The target is YhbY, a small bacterial RNA-binding protein involved in ribosome assembly. Its site here is an exposed loop with the helical surface beside it, and the binder is a nanobody.

Target sequence: MTLTRKQIVFLRGKSHPLSPVVSVGNAGLSDAVMAEIEIALTHHELIKIKLGVDDRDLRKKMCSEISTRTNSNVVQQIGKIAVFYRASDKSRITLP

Starting nanobody: EVQLVESGGGLVQPGGSLRLSCAASGFAFLLNAMYWVRQAPGKGLEWVSEINFYNNKTKYPDSVKGRFTISRDNAKNTLYLQMNSLRPEDTAVYYCAKLRGRGRSPELLYRGQGTLVTVSS

Folding the sequences together gives this model.
Amino acid sequence: MTLTRKQIVFLRGKSHPLSPVVSVGNAGLSDAVMAEIEIALTHHELIKIKLGVDDRDLRKKMCSEISTRTNSNVVQQIGKIAVFYRASDKSRITLP
Amino acid sequence: EVQLVESGGGLVQPGGSLRLSCAASGFAFLLNAMYWVRQAPGKGLEWVSEINFYNNKTKYPDSVKGRFTISRDNAKNTLYLQMNSLRPEDTAVYYCAKLRGRGRSPELLYRGQGTLVTVSS
Repeated sequence: MTLTRKQIVFLRGKSHPLSPVVSVGNAGLSDAVMAEIEIALTHHELIKIKLGVDDRDLRKKMCSEISTRTNSNVVQQIGKIAVFYRASDKSRITLP
Repeated sequence: EVQLVESGGGLVQPGGSLRLSCAASGFAFLLNAMYWVRQAPGKGLEWVSEINFYNNKTKYPDSVKGRFTISRDNAKNTLYLQMNSLRPEDTAVYYCAKLRGRGRSPELLYRGQGTLVTVSS
């Protein structure tokens, strides 16, 4: 689902105090890592992920793969930190 | 689904060479580290090579270092193992692998059916 600009700005603000809940290391997007991300999105809806690679273009590809595989939105990507959002049936976050 | 298909094994004399290939599908090959492992008759799995996904850095145990070279072609979703100066103790079934879990134990790997390498006179 496509987020509006107002919703993205809201989510970016809400994400500011969060700590990364998943880190992606040298093994890349293994099934274990993808399962951790899936669980985190279901539980928190809005999460930070640390992308442990220096290559900017690879980080973009990683964000795209995560978004596609988890059916989530990329809210922000700054340096090695990416923020993802996916609504759950518990509606933990009310969007504007 | 993850599919890994190894090929290139065979019978070779000591001191010979073989090149193994692994065709990968069903996952984002370029975003995953890739591995070769082997299993000699009656033995457990042994790591023989690792190549990471972002800078192609490779690792080898001392038993094969200098003789084996792992490489990958991300455009073809293919992993390779060049094996030179083969010895009888290199006889094993060779598997292409990717991590399923966070460890390297056998149940935490996806691997193919393997390809047999026999080094004998």

Every structure and outcome below is a computer prediction, and nothing has been measured. Residues are numbered sequentially along each chain, without an antibody scheme.

In the starting model, CDR1 makes backbone hydrogen bonds to target loop residues A27 and L29 and leans on the target helix carrying L58, K61, M62 and E65. CDR2 covers target N26 and V53, while CDR3 reaches the acidic target residues D31 and E36. Each step modifies the best design so far, which I call the template.

In step 1, the N32Y variant's predicted affinity for the target decreases. Binder N32, in CDR1, only grazes target A27, L29 and S30, and with tyrosine there the complex cannot be modelled reliably. There may be too little room for a ring so near the loop.

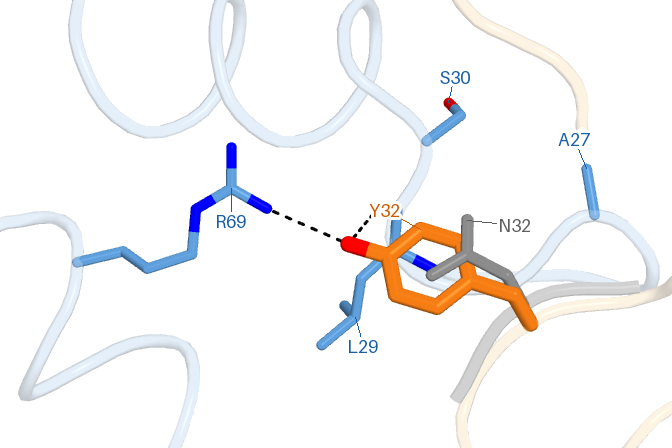
N32Y, with the old side chain in gray, the new one in orange, and target A27, L29, S30 and R69 in blue. Each close-up shows one of several predicted models, with close polar atoms joined by dashes; the text goes by what most predictions agree on, which may be fewer bonds.

In step 2, the binder bearing F53Y is predicted to perform like the template. This CDR2 ring lies against target N26, A27, G28, V53 and M62. Tyrosine keeps those contacts and adds a hydrogen bond to the backbone of target G25, which perhaps only repays the cost of taking a hydroxyl out of water. Phenylalanine stays.

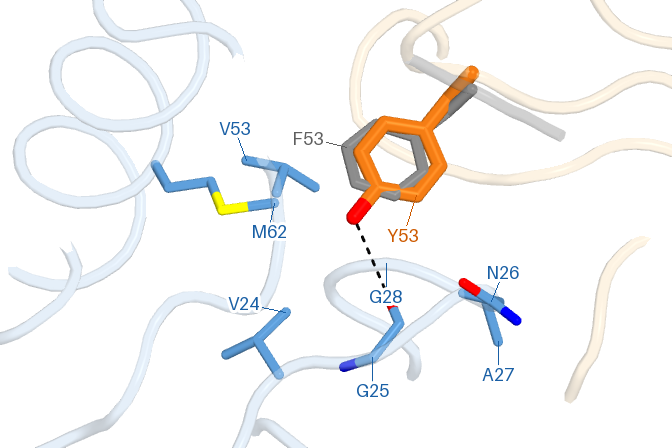
F53Y among target G25, N26, A27, G28, V53 and M62.

Step 3, F53Q, is a predicted regression from the template. No dependable binding geometry emerges. A flexible, polar glutamine probably cannot stand in for the flat hydrophobic ring that spans the target's loop, V53 and M62.

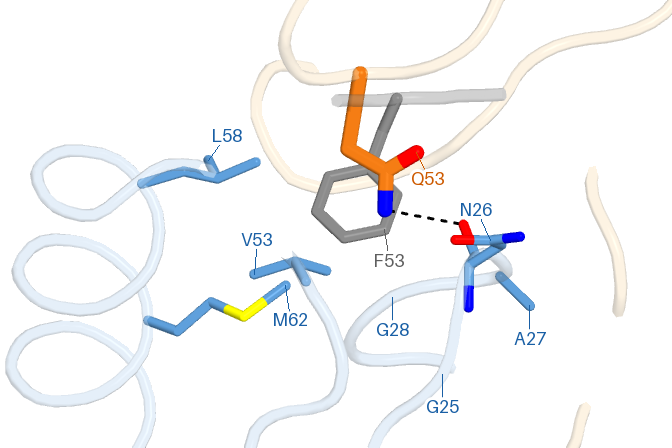
F53Q with target N26, A27, G28, V53 and M62.

In step 4, N32W with R102H lowers the computed affinity. The pair puts a bulky ring beside the target loop and removes the CDR3 arginine that forms a salt bridge with target E36. The resulting model is too uncertain to read, and either replacement could be responsible.

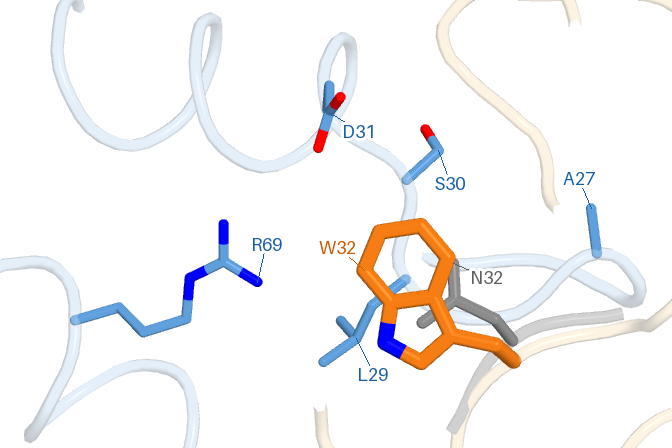
N32W near target A27, L29, S30, D31 and R69.

The binder bearing S105D, step 5, is expected to match the template. Neither side chain at this CDR3 position makes lasting contact with the target. Elsewhere, binder R102 settles against target E36 and binder K98 loses its salt bridge to target D31. The replacement is not kept.

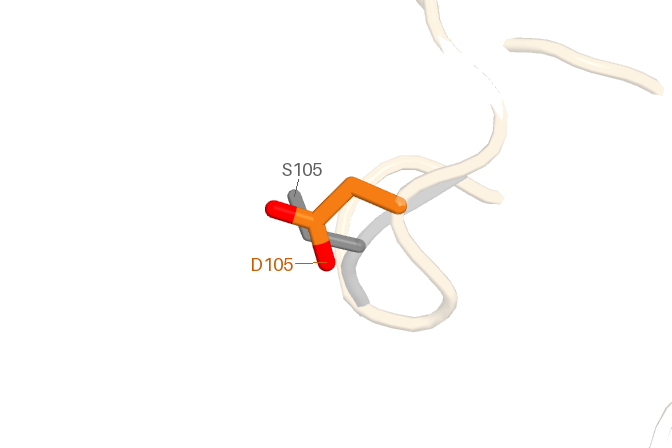
S105D, with no target residue close enough to draw.

Step 6, Y54L, is a setback in predicted binding. Binder Y54, in CDR2, hydrogen-bonds to target N26 and rests against both it and target V53. The leucine variant cannot be placed with confidence, but its side chain has no way to make that hydrogen bond, which may explain the loss.

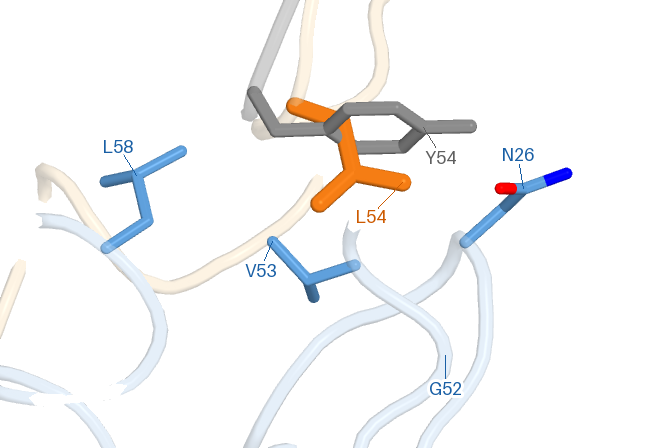
Y54L beside target N26, G52, V53 and L58.

In step 7, the modelled affinity of the A28G and L99Y variant falls. Binder A28 in CDR1 touches target E65, and binder L99 in CDR3 brushes target A27, S30 and D31. Glycine gives up a methyl group and loosens the backbone, while tyrosine adds bulk. The complex is poorly defined, and the two effects cannot be separated.

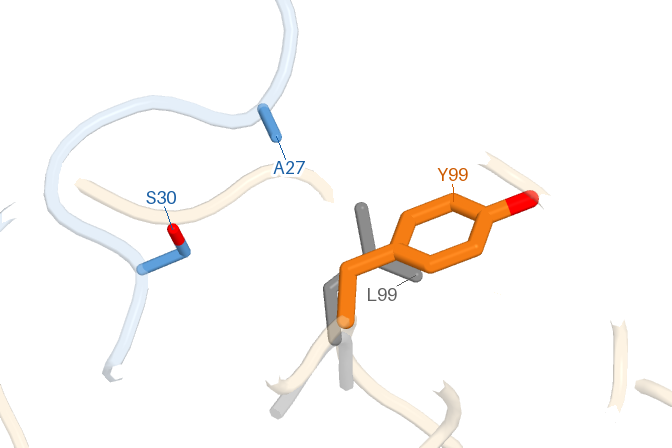
L99Y next to target A27 and S30.

In step 8, the binder bearing L108F performs about like the template in the prediction. Neither leucine nor phenylalanine at this CDR3 position steadily engages the target, and the template is unchanged.

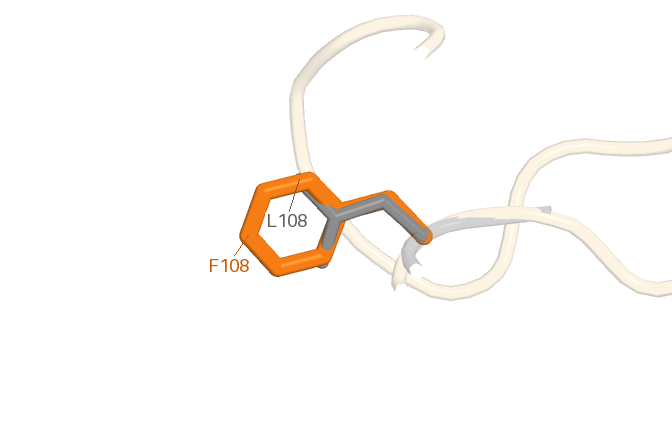
L108F, with no target residue near enough to show.

Step 9 combines L30V and R102Y, a computed regression. Binder L30, in CDR1, lies on target L58 and K61, which the shorter valine may struggle to reach, and tyrosine cannot reproduce the arginine's salt bridge to target E36. Either loss is plausible, and there is no trustworthy structure to inspect.

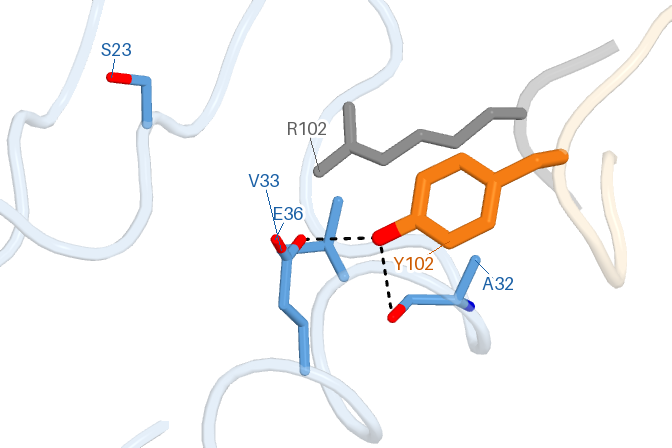
R102Y with target S23, A32, V33 and E36.

In step 10, N52Y with Y54S increases predicted affinity. Binder N52 hardly reaches target N26, whereas Y52 lies against it and forms a hydrogen bond. Binder S54 gives up the old tyrosine's hold on target N26 but still touches target V53. In effect, the job of holding that asparagine moves along CDR2, possibly to a better angle. Neither replacement can be credited alone, and both enter the template.

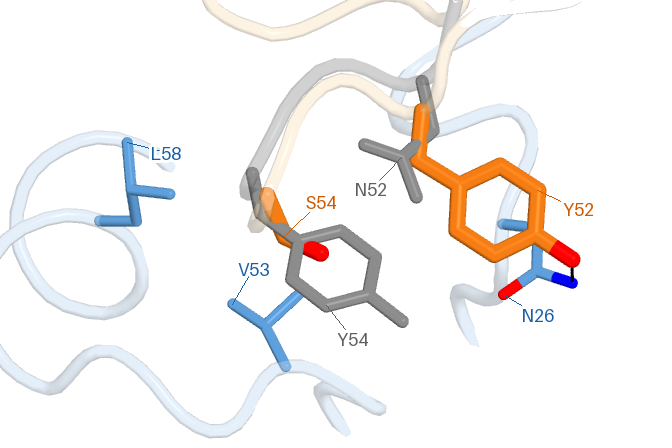
N52Y and Y54S with target N26, V53 and L58.

In step 11, the binder bearing L31Y and F53N is predicted to underperform the template by a wide margin. Binder L31, in CDR1, makes a backbone hydrogen bond to target L29 and nestles among target L29, K61, M62 and E65, while binder F53 covers the adjoining patch. Changing both probably disrupts the hydrophobic centre of the interface, though no reliable arrangement emerges to confirm it.

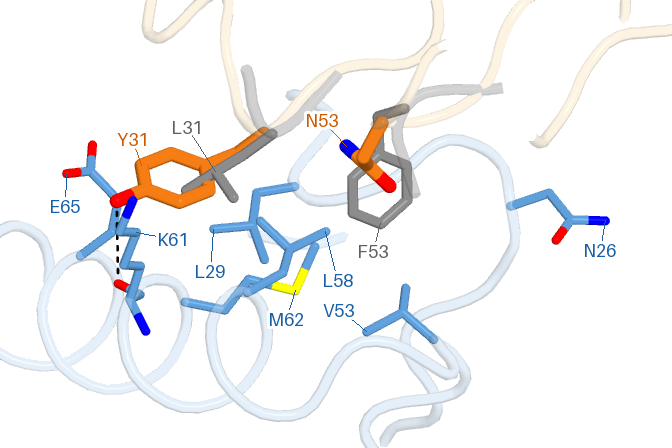
L31Y and F53N among target N26, L29, V53, K61, M62 and E65.

Step 12, L99D, is a predicted improvement and is carried forward. The leucine skims target A27, S30 and D31, and the aspartate has no persistent contact. Binder A28 firms up its contact with target E65, but binder R100 loses a backbone hydrogen bond to target A32, and binder Y110 loses its hydrogen bond to target D31. These contacts do not explain the gain.

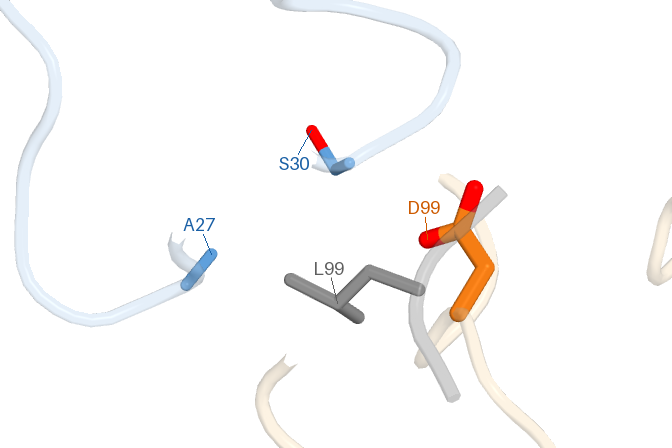
L99D beside target A27 and S30.

Step 13 applies F53Y to this newer template, and computed affinity decreases. The tyrosine again keeps the ring contacts and bonds to the backbone of target G25, but now binder S54 loses touch with target V53. A hydroxyl that is neutral in step 2 may be harder to accommodate in the remodelled CDR2.

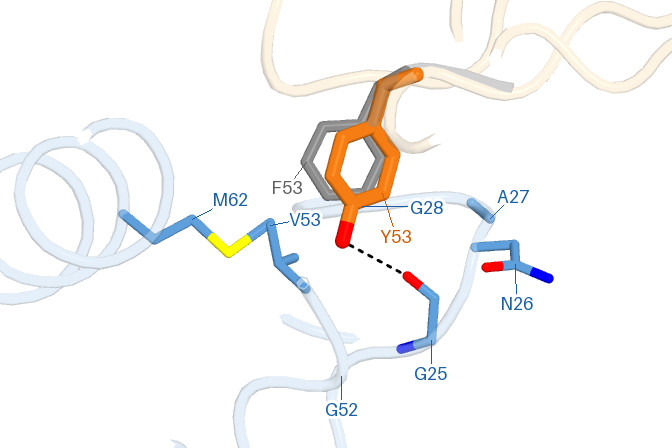
F53Y with target G25, N26, A27, G28, V53 and M62.

In step 14, the binder bearing N32D falls far below the template in predicted binding. Aspartate grazes target A27, L29 and S30 just as asparagine does, and binder R100 and R102 even recover their bonds to target A32 and E36, respectively. The contacts therefore do not account for the drop. One possibility is the cost of partly burying a charge against the loop.

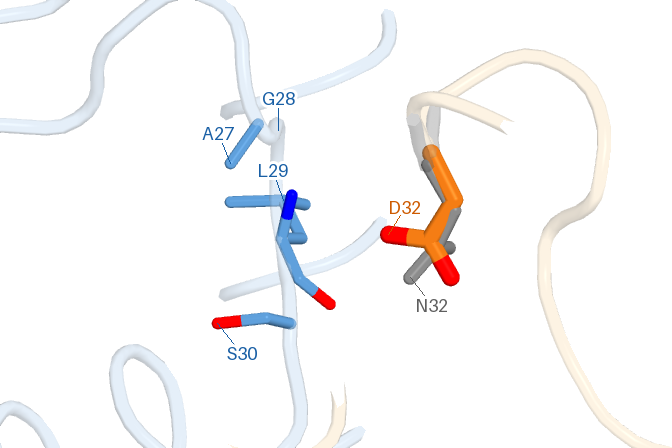
N32D against target A27, G28, L29 and S30.

Step 15, A28T with S54Y, brings no appreciable predicted change. Binder T28 adds a hydrogen bond to target E65, and binder Y54 reaches target L58 as well as V53. Meanwhile binder L31 loses its packing against target L29 and K61, so gains at the rim may be offset at the centre. Neither replacement is kept.

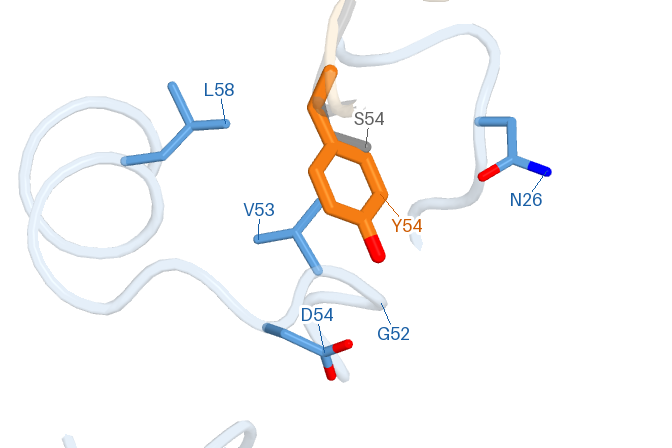
S54Y near target N26, V53, D54 and L58.

In step 16, the L109K variant's modelled affinity is maintained. Binder L109, in CDR3, only just meets target D31, and lysine forms a salt bridge with it. Ion pairs at a surface often yield little because water solvates both partners well, which may be the case here. Leucine stays.

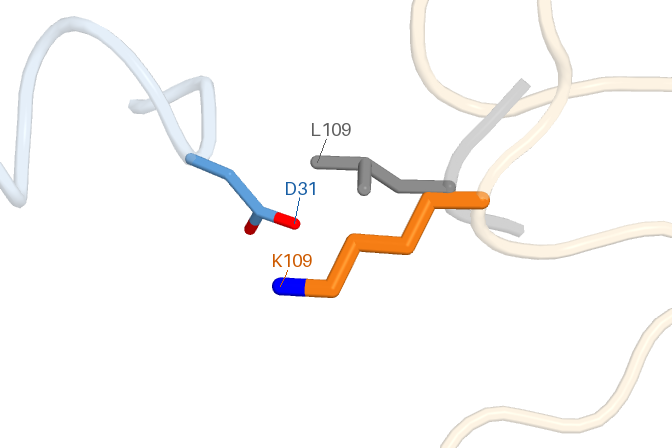
L109K facing target D31.

In step 17, the binder bearing L31Y alone is predicted to underperform the template. Tyrosine keeps the leucine's contacts and extends to target L58, and binder Y52 regains a hydrogen bond to target N26. However, binder A28 comes away from target E65, and binder L30 from target L58 and K61. The larger ring seems to lever its CDR1 neighbours off the helix.

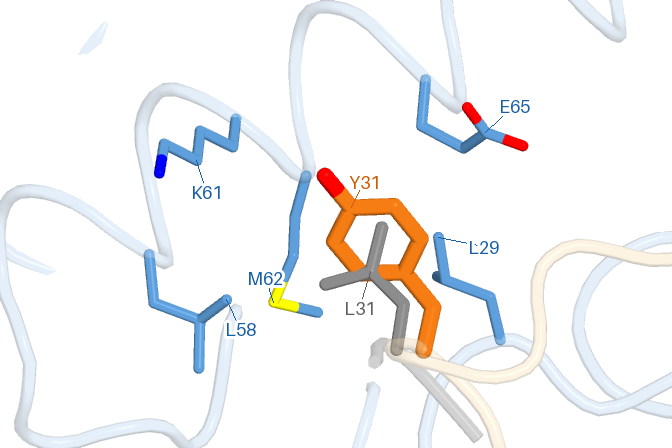
L31Y among target L29, L58, K61, M62 and E65.

Step 18 revisits L108F, a predicted improvement that becomes the template. The position itself still has no stable target contact, but binder L109 and Y110 now press against target D31, and Y110 hydrogen-bonds to it again. The effect looks indirect, perhaps through the shape of CDR3. Since the same replacement is neutral in step 8, its benefit appears to depend on the changes adopted in between.

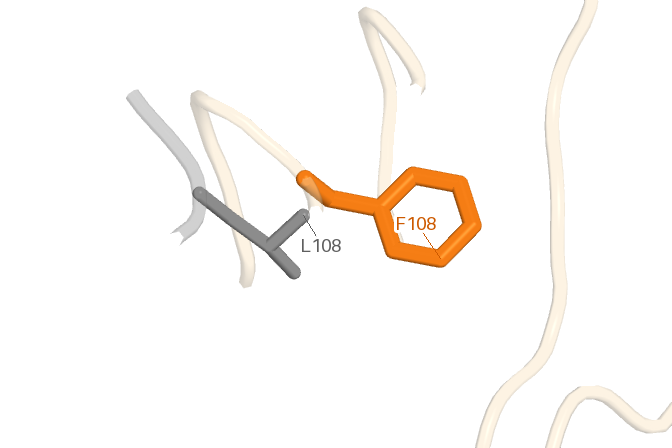
L108F, with no target residue within drawing distance.

The best design overall carries N52Y, Y54S, L99D and L108F. It is predicted to bind far better than the starting nanobody, and its interface is modelled with confidence.

Final nanobody: EVQLVESGGGLVQPGGSLRLSCAASGFAFLLNAMYWVRQAPGKGLEWVSEIYFSNNKTKYPDSVKGRFTISRDNAKNTLYLQMNSLRPEDTAVYYCAKDRGRGRSPEFLYRGQGTLVTVSS

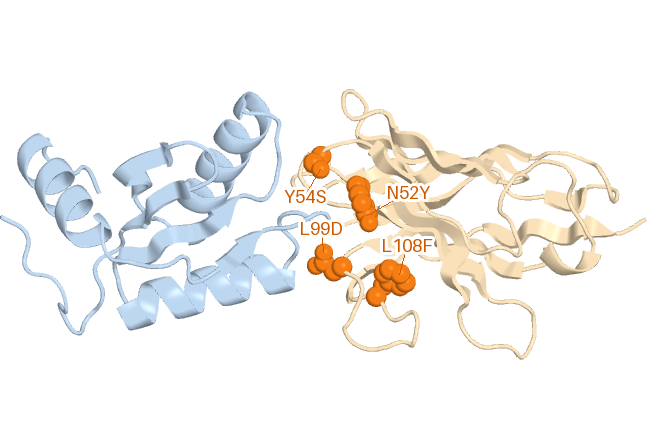
The whole final complex, with the target in pale blue, the binder in pale orange and the side chains that differ from the start as orange spheres.

The predictions favor a binder that pairs its backbone with the target loop and fits hydrophobic side chains closely beside it. Binder L31 and A33 supply the backbone bonds, to target L29 and A27. Leucine at binder position 31 and phenylalanine at 53 form the centre around target M62, with binder A28 and L30 lying along the helix. Target N26 appears to want a tyrosine from CDR2, and the best arrangement tried has it at binder position 52, with serine at 54.

In CDR3, the predictions favor D99 and F108, with L109 and Y110 against target D31. In the final model binder D99 touches target S30 and hydrogen-bonds to the backbone of target D31, despite the nearby like charge. The starting salt bridges are absent from that model, and adding one from binder position 109 brings no predicted benefit.

The models argue against bulk or negative charge at binder position 32, tyrosine at 31, and a polar, non-aromatic residue at 53, where even tyrosine is neutral at best. They give little reward for an extra hydrogen bond when existing packing is lost, so the fit of binder L31, F53 and their neighbours is the thing to preserve.